A single cysteine lies on a β-strand at the heart of this site, with isoleucines and a protruding proline around it and arginine-rich helices to one side. The target is a Clostridium protein containing an ATP synthase delta/epsilon chain alpha-helix domain, and the binder is a helical miniprotein of 76 residues. All structures and binding outcomes described here are computational predictions, and none has been measured in the laboratory.

Target sequence: MSSTFKMQIITPEKTAFDGDIQSITVQTGEGYIELMARHESILLKTLPTIAKVILGDGTKAEYFISGGIAKFEGNELKLCVGALETKEDIDLGRAKEAKDRAEKRLKESNWNEKRAQAALQRSILRIRLKEQ

Starting binder: SLEELIKEDVEKYLKEVRKKGKYPKIIYDLILEFYFEEFNEEVEEIEEETEESPIEIIKKIKKQLKKFLGEEEEEE

Structure prediction before any mutation:
Amino acid sequence: MSSTFKMQIITPEKTAFDGDIQSITVQTGEGYIELMARHESILLKTLPTIAKVILGDGTKAEYFISGGIAKFEGNELKLCVGALETKEDIDLGRAKEAKDRAEKRLKESNWNEKRAQAALQRSILRIRLKEQ
Amino acid sequence: SLEELIKEDVEKYLKEVRKKGKYPKIIYDLILEFYFEEFNEEVEEIEEETEESPIEIIKKIKKQLKKFLGEEEEEE
Repeated sequence: MSSTFKMQIITPEKTAFDGDIQSITVQTGEGYIELMARHESILLKTLPTIAKVILGDGTKAEYFISGGIAKFEGNELKLCVGALETKEDIDLGRAKEAKDRAEKRLKESNWNEKRAQAALQRSILRIRLKEQ
Repeated sequence: SLEELIKEDVEKYLKEVRKKGKYPKIIYDLILEFYFEEFNEEVEEIEEETEESPIEIIKKIKKQLKKFLGEEEEEE
């Protein structure tokens, strides 16, 4: 049996996940990182991604997570992210509208390009999760 | 705007927490950064569908940030 550790995924509104898991793979500015039980303590920035989780019972789950911060400490993981969404949580129509808005904003010279690029990335990931 | 009000309050809160010095400055900067990118989009869409006031939204955000940052308040 693989070892487990506690994970909490905290969004601005609520604790969106609270349970024991075997591993989670998230994206950082330097690539993907897999966090497992007894991983050394870390505090790092996460990027929007489809996080791959192996739950405590060995079941695989995938979640869209937005950008945030991961804190692994004392064999516990806390993720502070803007959103956590399952495939079922995602509205494809809204995700496509968000993508169209972001693409339009990227063509406008007086819009914040970094903000529009981040919004585009999030919308593409949501669409990808919903359609897979 | 509603976003600016919420941003200013959360930024003030993070500046106060940073003075206590538990985490490097970059952690507080990152919290504020991701908050703008994701929260702004949700606020724009939610304000048509929710009755929550800006004060209530700010309270929820601070409650979750305290949980992440390990800041527990006594009940006074």

Each candidate carries several replacements in the binder and is compared with the running best, initially the starting design.

The first candidate combines Glu37→Tyr, Glu42→Arg, Gln64→Thr and Leu65→Ala. Glu37 rests against target Arg122, Glu42 lies near the like-charged target Glu13, Gln64 contacts target Ile10, Glu13 and Lys14, and Leu65 grazes target Cys80. The calculation strongly disfavors the combination. No reliable binding arrangement emerges, so the cause cannot be traced.

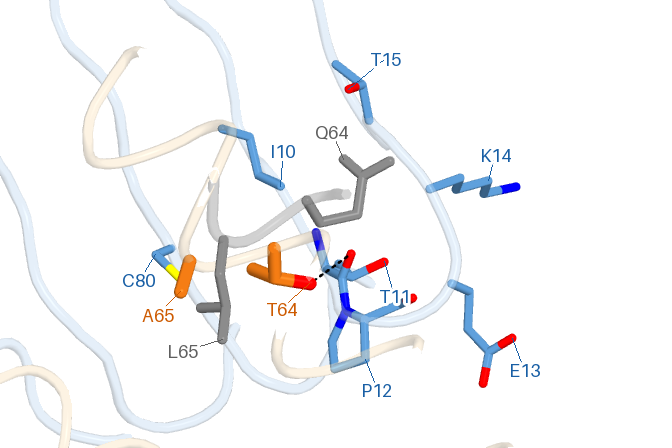
Gln64→Thr and Leu65→Ala near target Ile10, Glu13 and Cys80, with old side chains gray, new ones orange and target residues blue. These views use one predicted model apiece and draw its polar contacts as dashes; the text counts only contacts that most of the models share.

Tyr23→Phe, Glu38→Gln and Phe68→Tyr are chemically modest replacements. Tyr23 hydrogen-bonds to target Lys71, Glu38 forms salt bridges with target Arg122 and Arg126, and Phe68 nestles among target Ile10, Ile69, Lys71 and the Lys78–Cys80 strand. This candidate is a much poorer predicted binder and cannot be placed with confidence. Lost polar bonds could be responsible, as could a hydroxyl added in largely nonpolar surroundings.

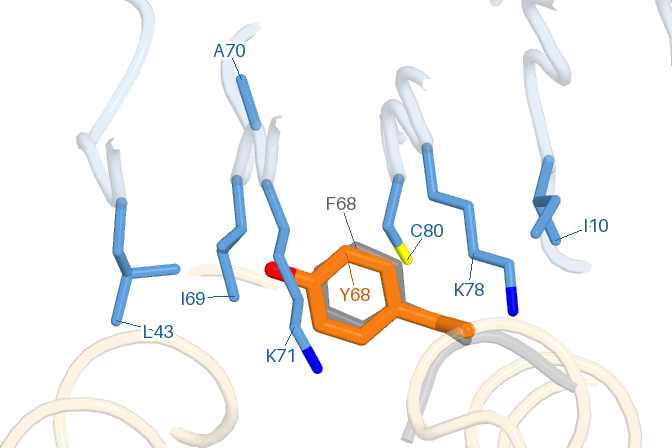
Phe68→Tyr among target Ile10, Ile69, Lys71 and Cys80.

Asn40→Phe and Glu45→Asn alter the second helix, where Asn40 leans on target Arg115 and Glu45 pairs with target Arg94. The pair is favored by the calculation and enters the running best. Phe40 only brushes Arg115, while Asn45 hydrogen-bonds to target Arg101, and binder Lys60 gains contact with target Glu13. These small shifts do not clearly explain the gain.

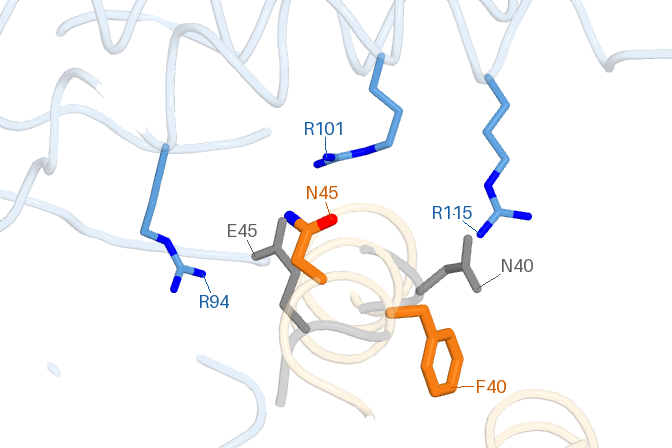
Glu45→Asn and Asn40→Phe beside target Arg94, Arg101 and Arg115.

The next candidate carries Lys12→Glu, Ile26→Lys, Ile31→Leu and Glu44→Asp. The first two positions make no lasting target contact, Ile31 touches target Ile69, and Glu44 pairs with target Arg105. It is a better predicted binder, and all four replacements are kept. The binder settles into a shifted position, with Leu31 still on Ile69 and Asp44 now paired with target Arg115. The new seating may matter more than any one side chain.

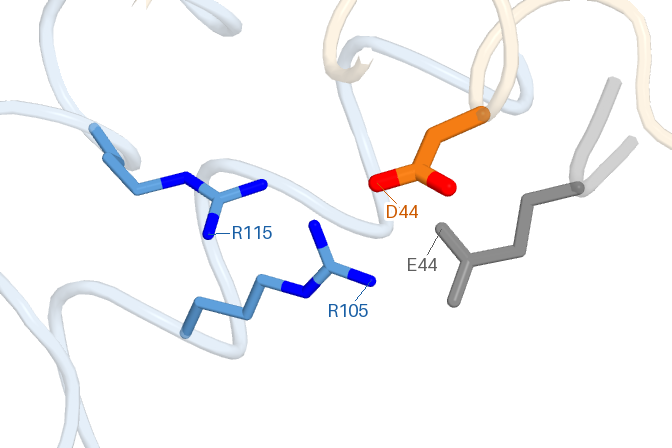
Glu44→Asp with target Arg105 and Arg115.

Leu30→Met, Glu41→Asp and Gln64→His follow. Leu30 lies against target Leu43, Glu41 bridges target Arg115 and Arg122, and Gln64 now hydrogen-bonds to the target backbone at Ile10 and Val81. The result is a far poorer predicted binder. Met30 moves to target Lys45 and Ile69, Asp41 forms neither salt bridge, and His64 keeps only the bond to Ile10. Aspartate may be too short to reach the arginines, although all three positions lose something.

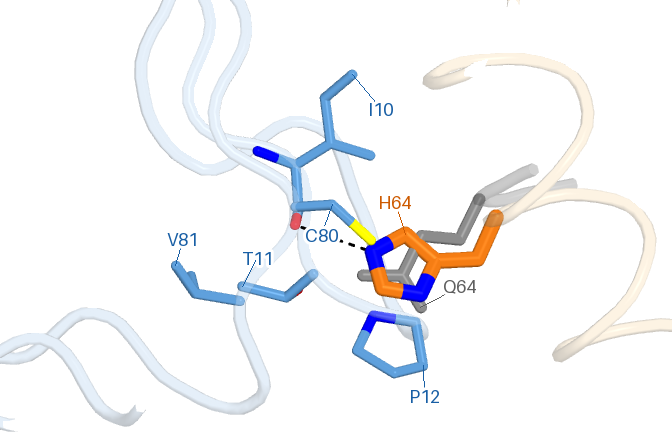
Gln64→His beside target Ile10, Pro12 and Val81.

Another candidate joins Tyr23→Ile, Asn45→Glu and Gln64→Ala. Tyr23 hydrogen-bonds to target Lys71 and Glu73, Asn45 skims target Arg101, and Gln64 makes its two backbone bonds. These replacements are heavily disfavored by the calculation. Glu45 finds target Arg122, but Ile23 loses touch with the target, Ala64 makes only faint contacts, and binder Phe68 loses its backbone bond to Lys71. Loosening at several points plausibly outweighs one new salt bridge.

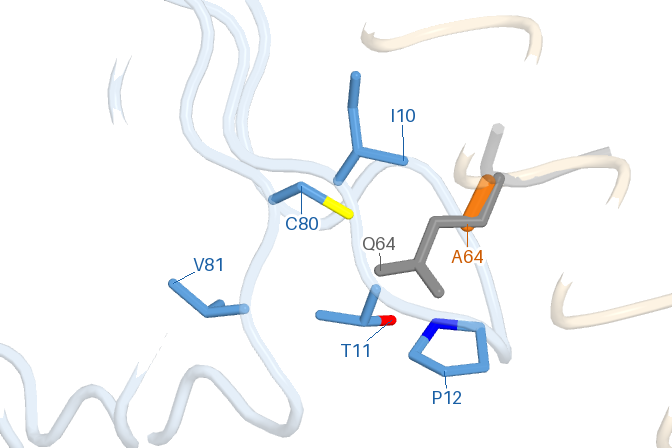
Gln64→Ala near target Ile10, Pro12, Cys80 and Val81.

Glu33→Pro, Glu38→Gln, Glu41→Pro and Glu49→Thr remove four acids from the second helix. Glu33 pairs with target Lys45, Glu41 with target Arg115 and Arg122, and Glu49 with target Arg94, while Glu38 lightly meets target Gly67 and Arg122. The candidate is a much poorer predicted binder, with no dependable docking position. Proline cannot donate a helical backbone hydrogen bond, so two of them probably distort the helix just as its salt bridges are removed.

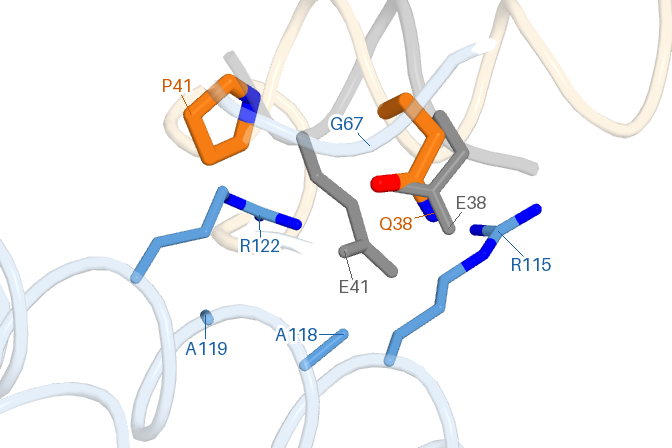
Glu38→Gln and Glu41→Pro facing target Gly67, Arg115 and Arg122.

Gln64→Ala returns, now with Val10→Ala and Ile27→Leu. Val10 has no persistent target contact, Ile27 touches target Leu43 and Lys71, and Gln64 bonds to the target backbone. The calculation favors this set, which becomes the running best. Ala64 sits against target Pro12, Leu27 stays on Leu43, and binder Leu30, Glu33 and Glu37 gain contacts with target Lys45. The glutamine's bonds are evidently dispensable here, and the opposite outcomes with alanine suggest that the accompanying replacements matter.

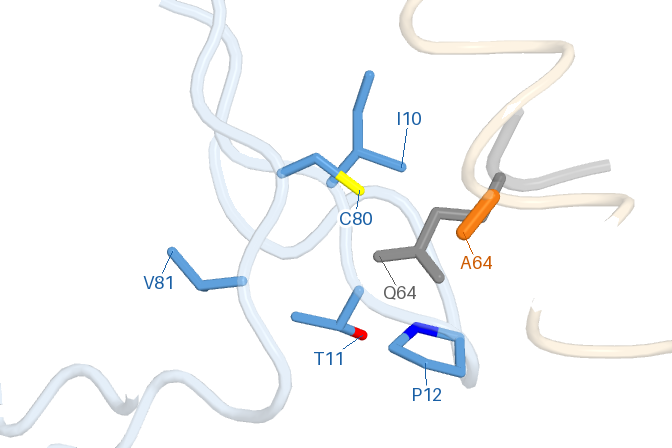
Gln64→Ala with target Ile10, Thr11, Pro12 and Cys80.

Phe36→Ile and Glu42→Met change two residues that have no steady contact with the target. Together they give a better predicted binder, and both are carried forward. Ile36 remains clear of the target, whereas Met42 reaches target Pro12. A flexible nonpolar chain suits the proline ring and removes a negative charge near target Glu13, which may explain the gain, though a contribution from Ile36 cannot be excluded.

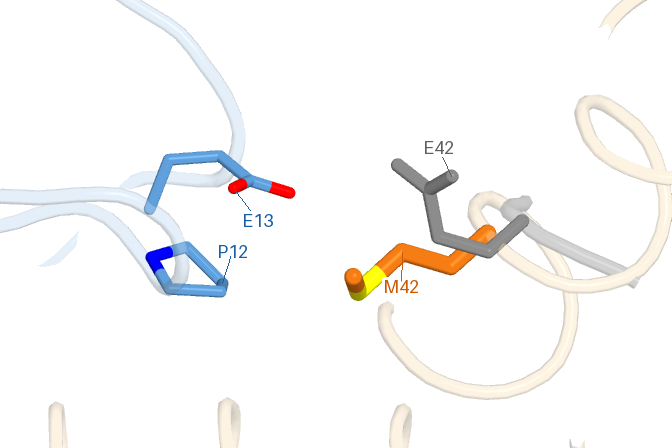
Glu42→Met beside target Pro12 and Glu13.

Phe34→Gln and Phe68→Arg make two aromatic positions polar. Phe34 covers target Gly68, Ile69, Cys80 and Val81, and Phe68 lies on target Ile69, Lys71 and Lys78–Cys80. The calculation disfavors the pair by a wide margin. The binder shifts, and Gln34 and Arg68 hydrogen-bond to the target backbone at Cys80 and Val81 respectively, but each touches far less of the surface. Those bonds seem a poor exchange for burying two rings.

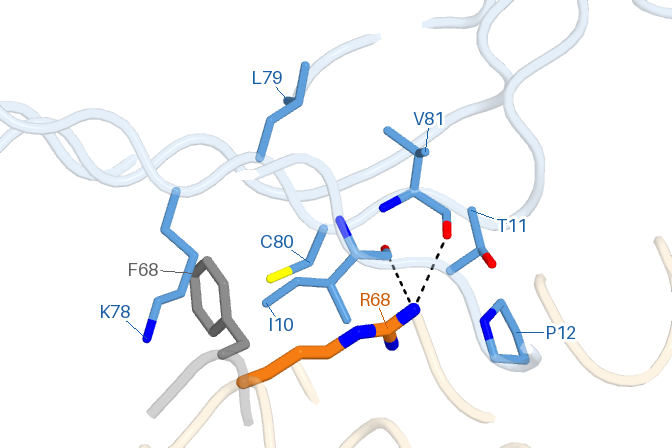
Phe68→Arg near target Lys78, Cys80 and Val81.

In the candidate with Glu38→Ser, Glu41→Val and Glu47→Arg, the outgoing Glu38 touches target Pro12, Glu41 pairs with target Arg122, and Glu47 grazes target Arg105 and Trp111. Predicted binding is about the same, so the running best stands. Ser38 brushes target Gly82, Val41 fits against target Ser66, Gly82 and Arg122, and Arg47 pairs with target Glu13. The new contacts may offset the lost salt bridge.

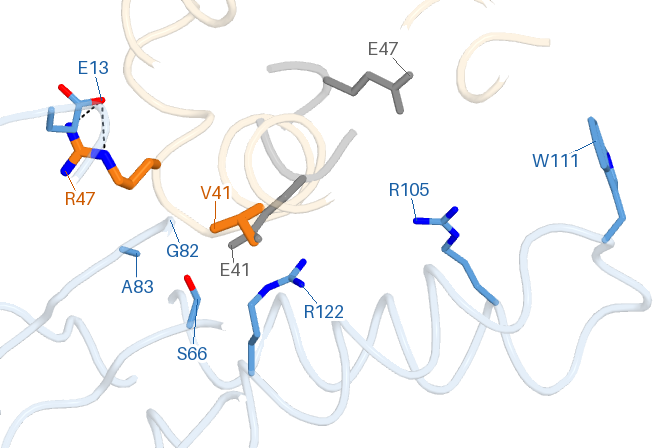
Glu41→Val and Glu47→Arg with target Glu13, Ser66, Trp111 and Arg122.

Asp44→Glu, Glu47→Asn and Phe68→Met come next. Asp44 pairs with target Arg115, Glu47 has only its marginal contacts, and Phe68 spans target Ile69, Lys71 and Lys78–Cys80. The calculation finds little difference, and the set is not adopted. Glu44 keeps the salt bridge and adds target Trp111, Asn47 sits free, and Met68 retains Ile69 and Cys80. Methionine may preserve the essential nonpolar contact, or Glu44 may compensate for its smaller footprint.

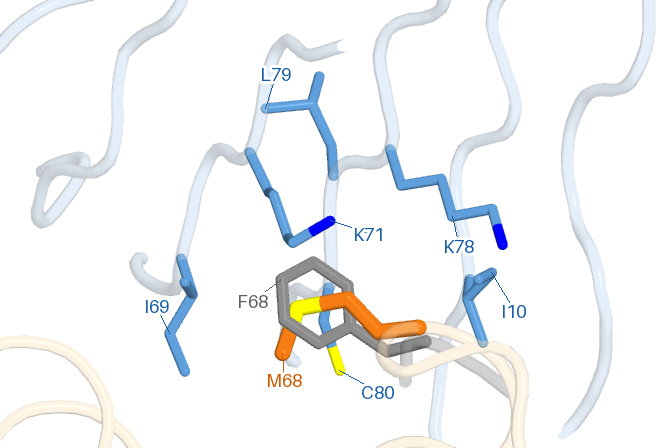
Phe68→Met among target Ile69, Lys71, Lys78 and Cys80.

Glu3→Asn, Ala64→Trp and Lys67→Gln affect both outer helices. Glu3 skims target Asn112, Ala64 lightly touches target Ile10–Pro12 and Cys80, and Lys67 contacts target Ile10 and hydrogen-bonds to target Thr15 and, through backbone, Lys78. This is a considerably poorer predicted binder. Asn3 loses contact and Gln67 loses the Lys78 bond. Trp64 makes extensive contacts, but binder Phe34 loses target Val81 and Phe68 loses target Leu79, suggesting that the bulky indole crowds its neighbors.

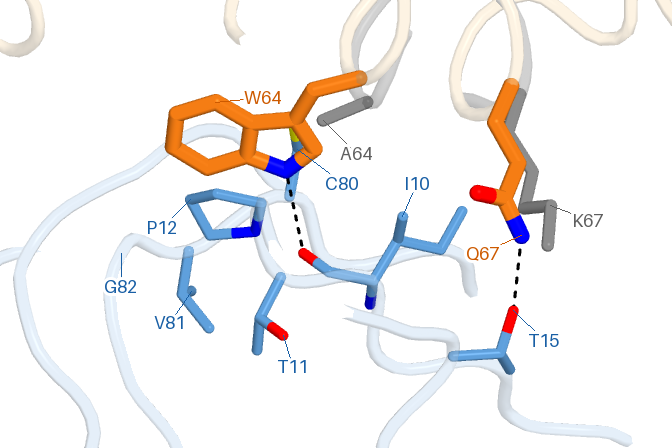
Ala64→Trp and Lys67→Gln beside target Ile10, Pro12, Thr15 and Cys80.

A further candidate has Glu33→Gln, Glu38→Pro, Lys60→Leu and Leu69→Gln. Glu33 pairs with target Lys45, Glu38 touches target Pro12, Lys60 pairs with target Glu13, and Leu69 makes no regular target contact. It is strongly disfavored by the calculation. Both salt bridges vanish, though Leu60 still meets Pro12. The binder shifts, bringing Pro38 onto target Gly68 and Ile69 and pulling binder Lys26 and Leu27 off target Leu43. A mid-helix proline and lost charge pairs are both plausible causes.

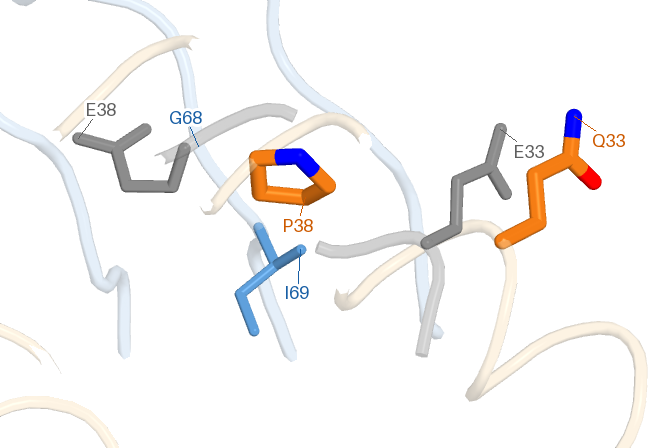
Glu38→Pro and Glu33→Gln near target Gly68 and Ile69, with the old binder laid onto the new pose.

With Lys26→Ile, Glu38→Ala and Asp44→Glu, the contacts at stake are Lys26's hydrogen bond to the backbone of target Leu43, Glu38's touch on target Pro12 and Asp44's salt bridge to target Arg115. The calculation is essentially indifferent, leaving the running best in place. Ile26 grazes Leu43, Ala38 is out of contact, and Glu44 switches to target Arg122. The cluster of arginines appears to offer an acid alternative partners.

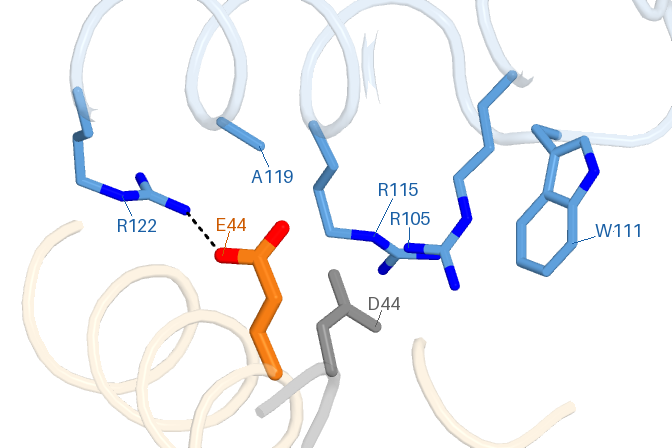
Asp44→Glu among target Arg105, Arg115 and Arg122.

Leu27→Val, Glu33→Val, Phe34→Gln and Glu37→Val all fall on the second helix. Leu27 contacts target Leu43, both glutamates pair with target Lys45, and Phe34 covers the patch around target Ile69 and Cys80. The outcome is a far poorer predicted binder. Val27 holds Leu43, but the other valines leave Lys45 unpaired, and Gln34, bonded to the backbone of target Gly67, gives up target Cys80 and Val81. Valine's weak helix propensity may compound these losses.

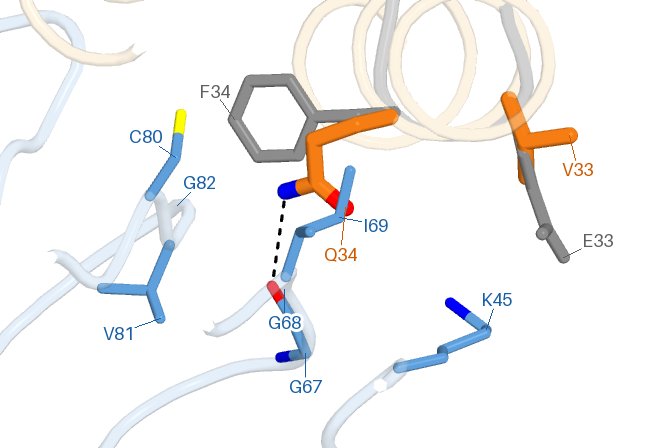
Phe34→Gln and Glu33→Val near target Lys45, Gly67, Ile69 and Cys80.

Glu48→Gln is combined with Phe68→Arg. Glu48 forms a salt bridge with target Arg101, and Phe68 occupies its site beside target Ile69 and Cys80. The calculation sharply disfavors this candidate and yields no trustworthy complex. Both candidates containing Arg68 fare badly, consistent with a cost for placing positive charge on a nonpolar patch flanked by target Lys71 and Lys78, although neither isolates that replacement.

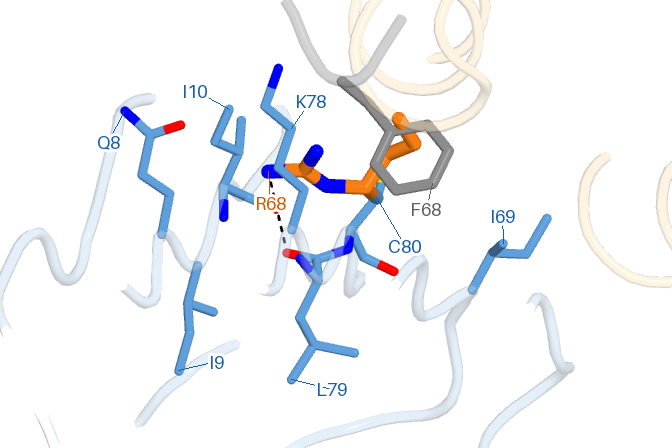
Phe68→Arg near target Ile10, Ile69, Lys78 and Cys80.

The best design overall is the one completed by Phe36→Ile and Glu42→Met. It also carries Val10→Ala, Lys12→Glu, Ile26→Lys, Ile27→Leu, Ile31→Leu, Asn40→Phe, Glu44→Asp, Glu45→Asn and Gln64→Ala. It is a far better predicted binder than the start, with a confidently modelled interface.

Its sequence: SLEELIKEDAEEYLKEVRKKGKYPKKLYDLLLEFYIEEFFEMVDNIEEETEESPIEIIKKIKKALKKFLGEEEEEE

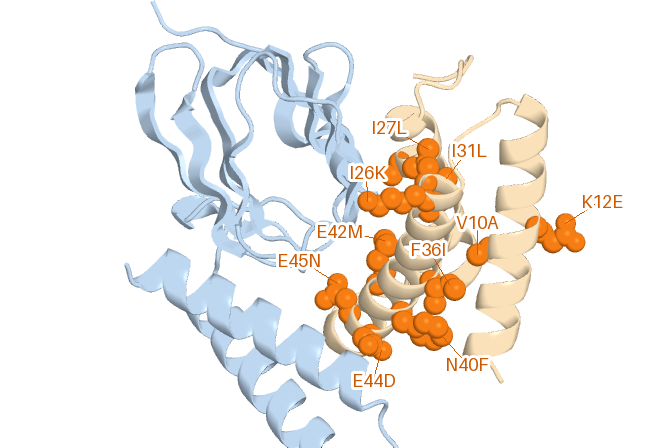
The whole final complex, with the target pale blue, the binder pale orange and side chains that differ from the start as orange spheres.

The predictions favor a nonpolar center bordered by complementary charges, though each preference is inferred from grouped replacements. Binder Phe34 and Phe68 cover the target strands around Ile69 and Cys80, and methionine appears tolerable at 68. Leucines at binder positions 27 and 30 rest on target Leu43, while methionine at 42 and a small residue at 64 suit the area around target Pro12.

Around this center, the favored design places acids at binder positions 33 and 37 for target Lys45, and at 41, 44, 48 and 49 for the target's arginines. Binder Lys60 pairs with target Glu13, and Lys67 bonds to target Thr15 and Lys78. Binder positions 26, 38 and 47 allow some variety, 44 accepts either acid, and 41 can take valine. The calculations argue against proline within the second helix, polar or charged substitutes for the two central phenylalanines, a bulky ring at 64, and removal of the acids that face target Lys45.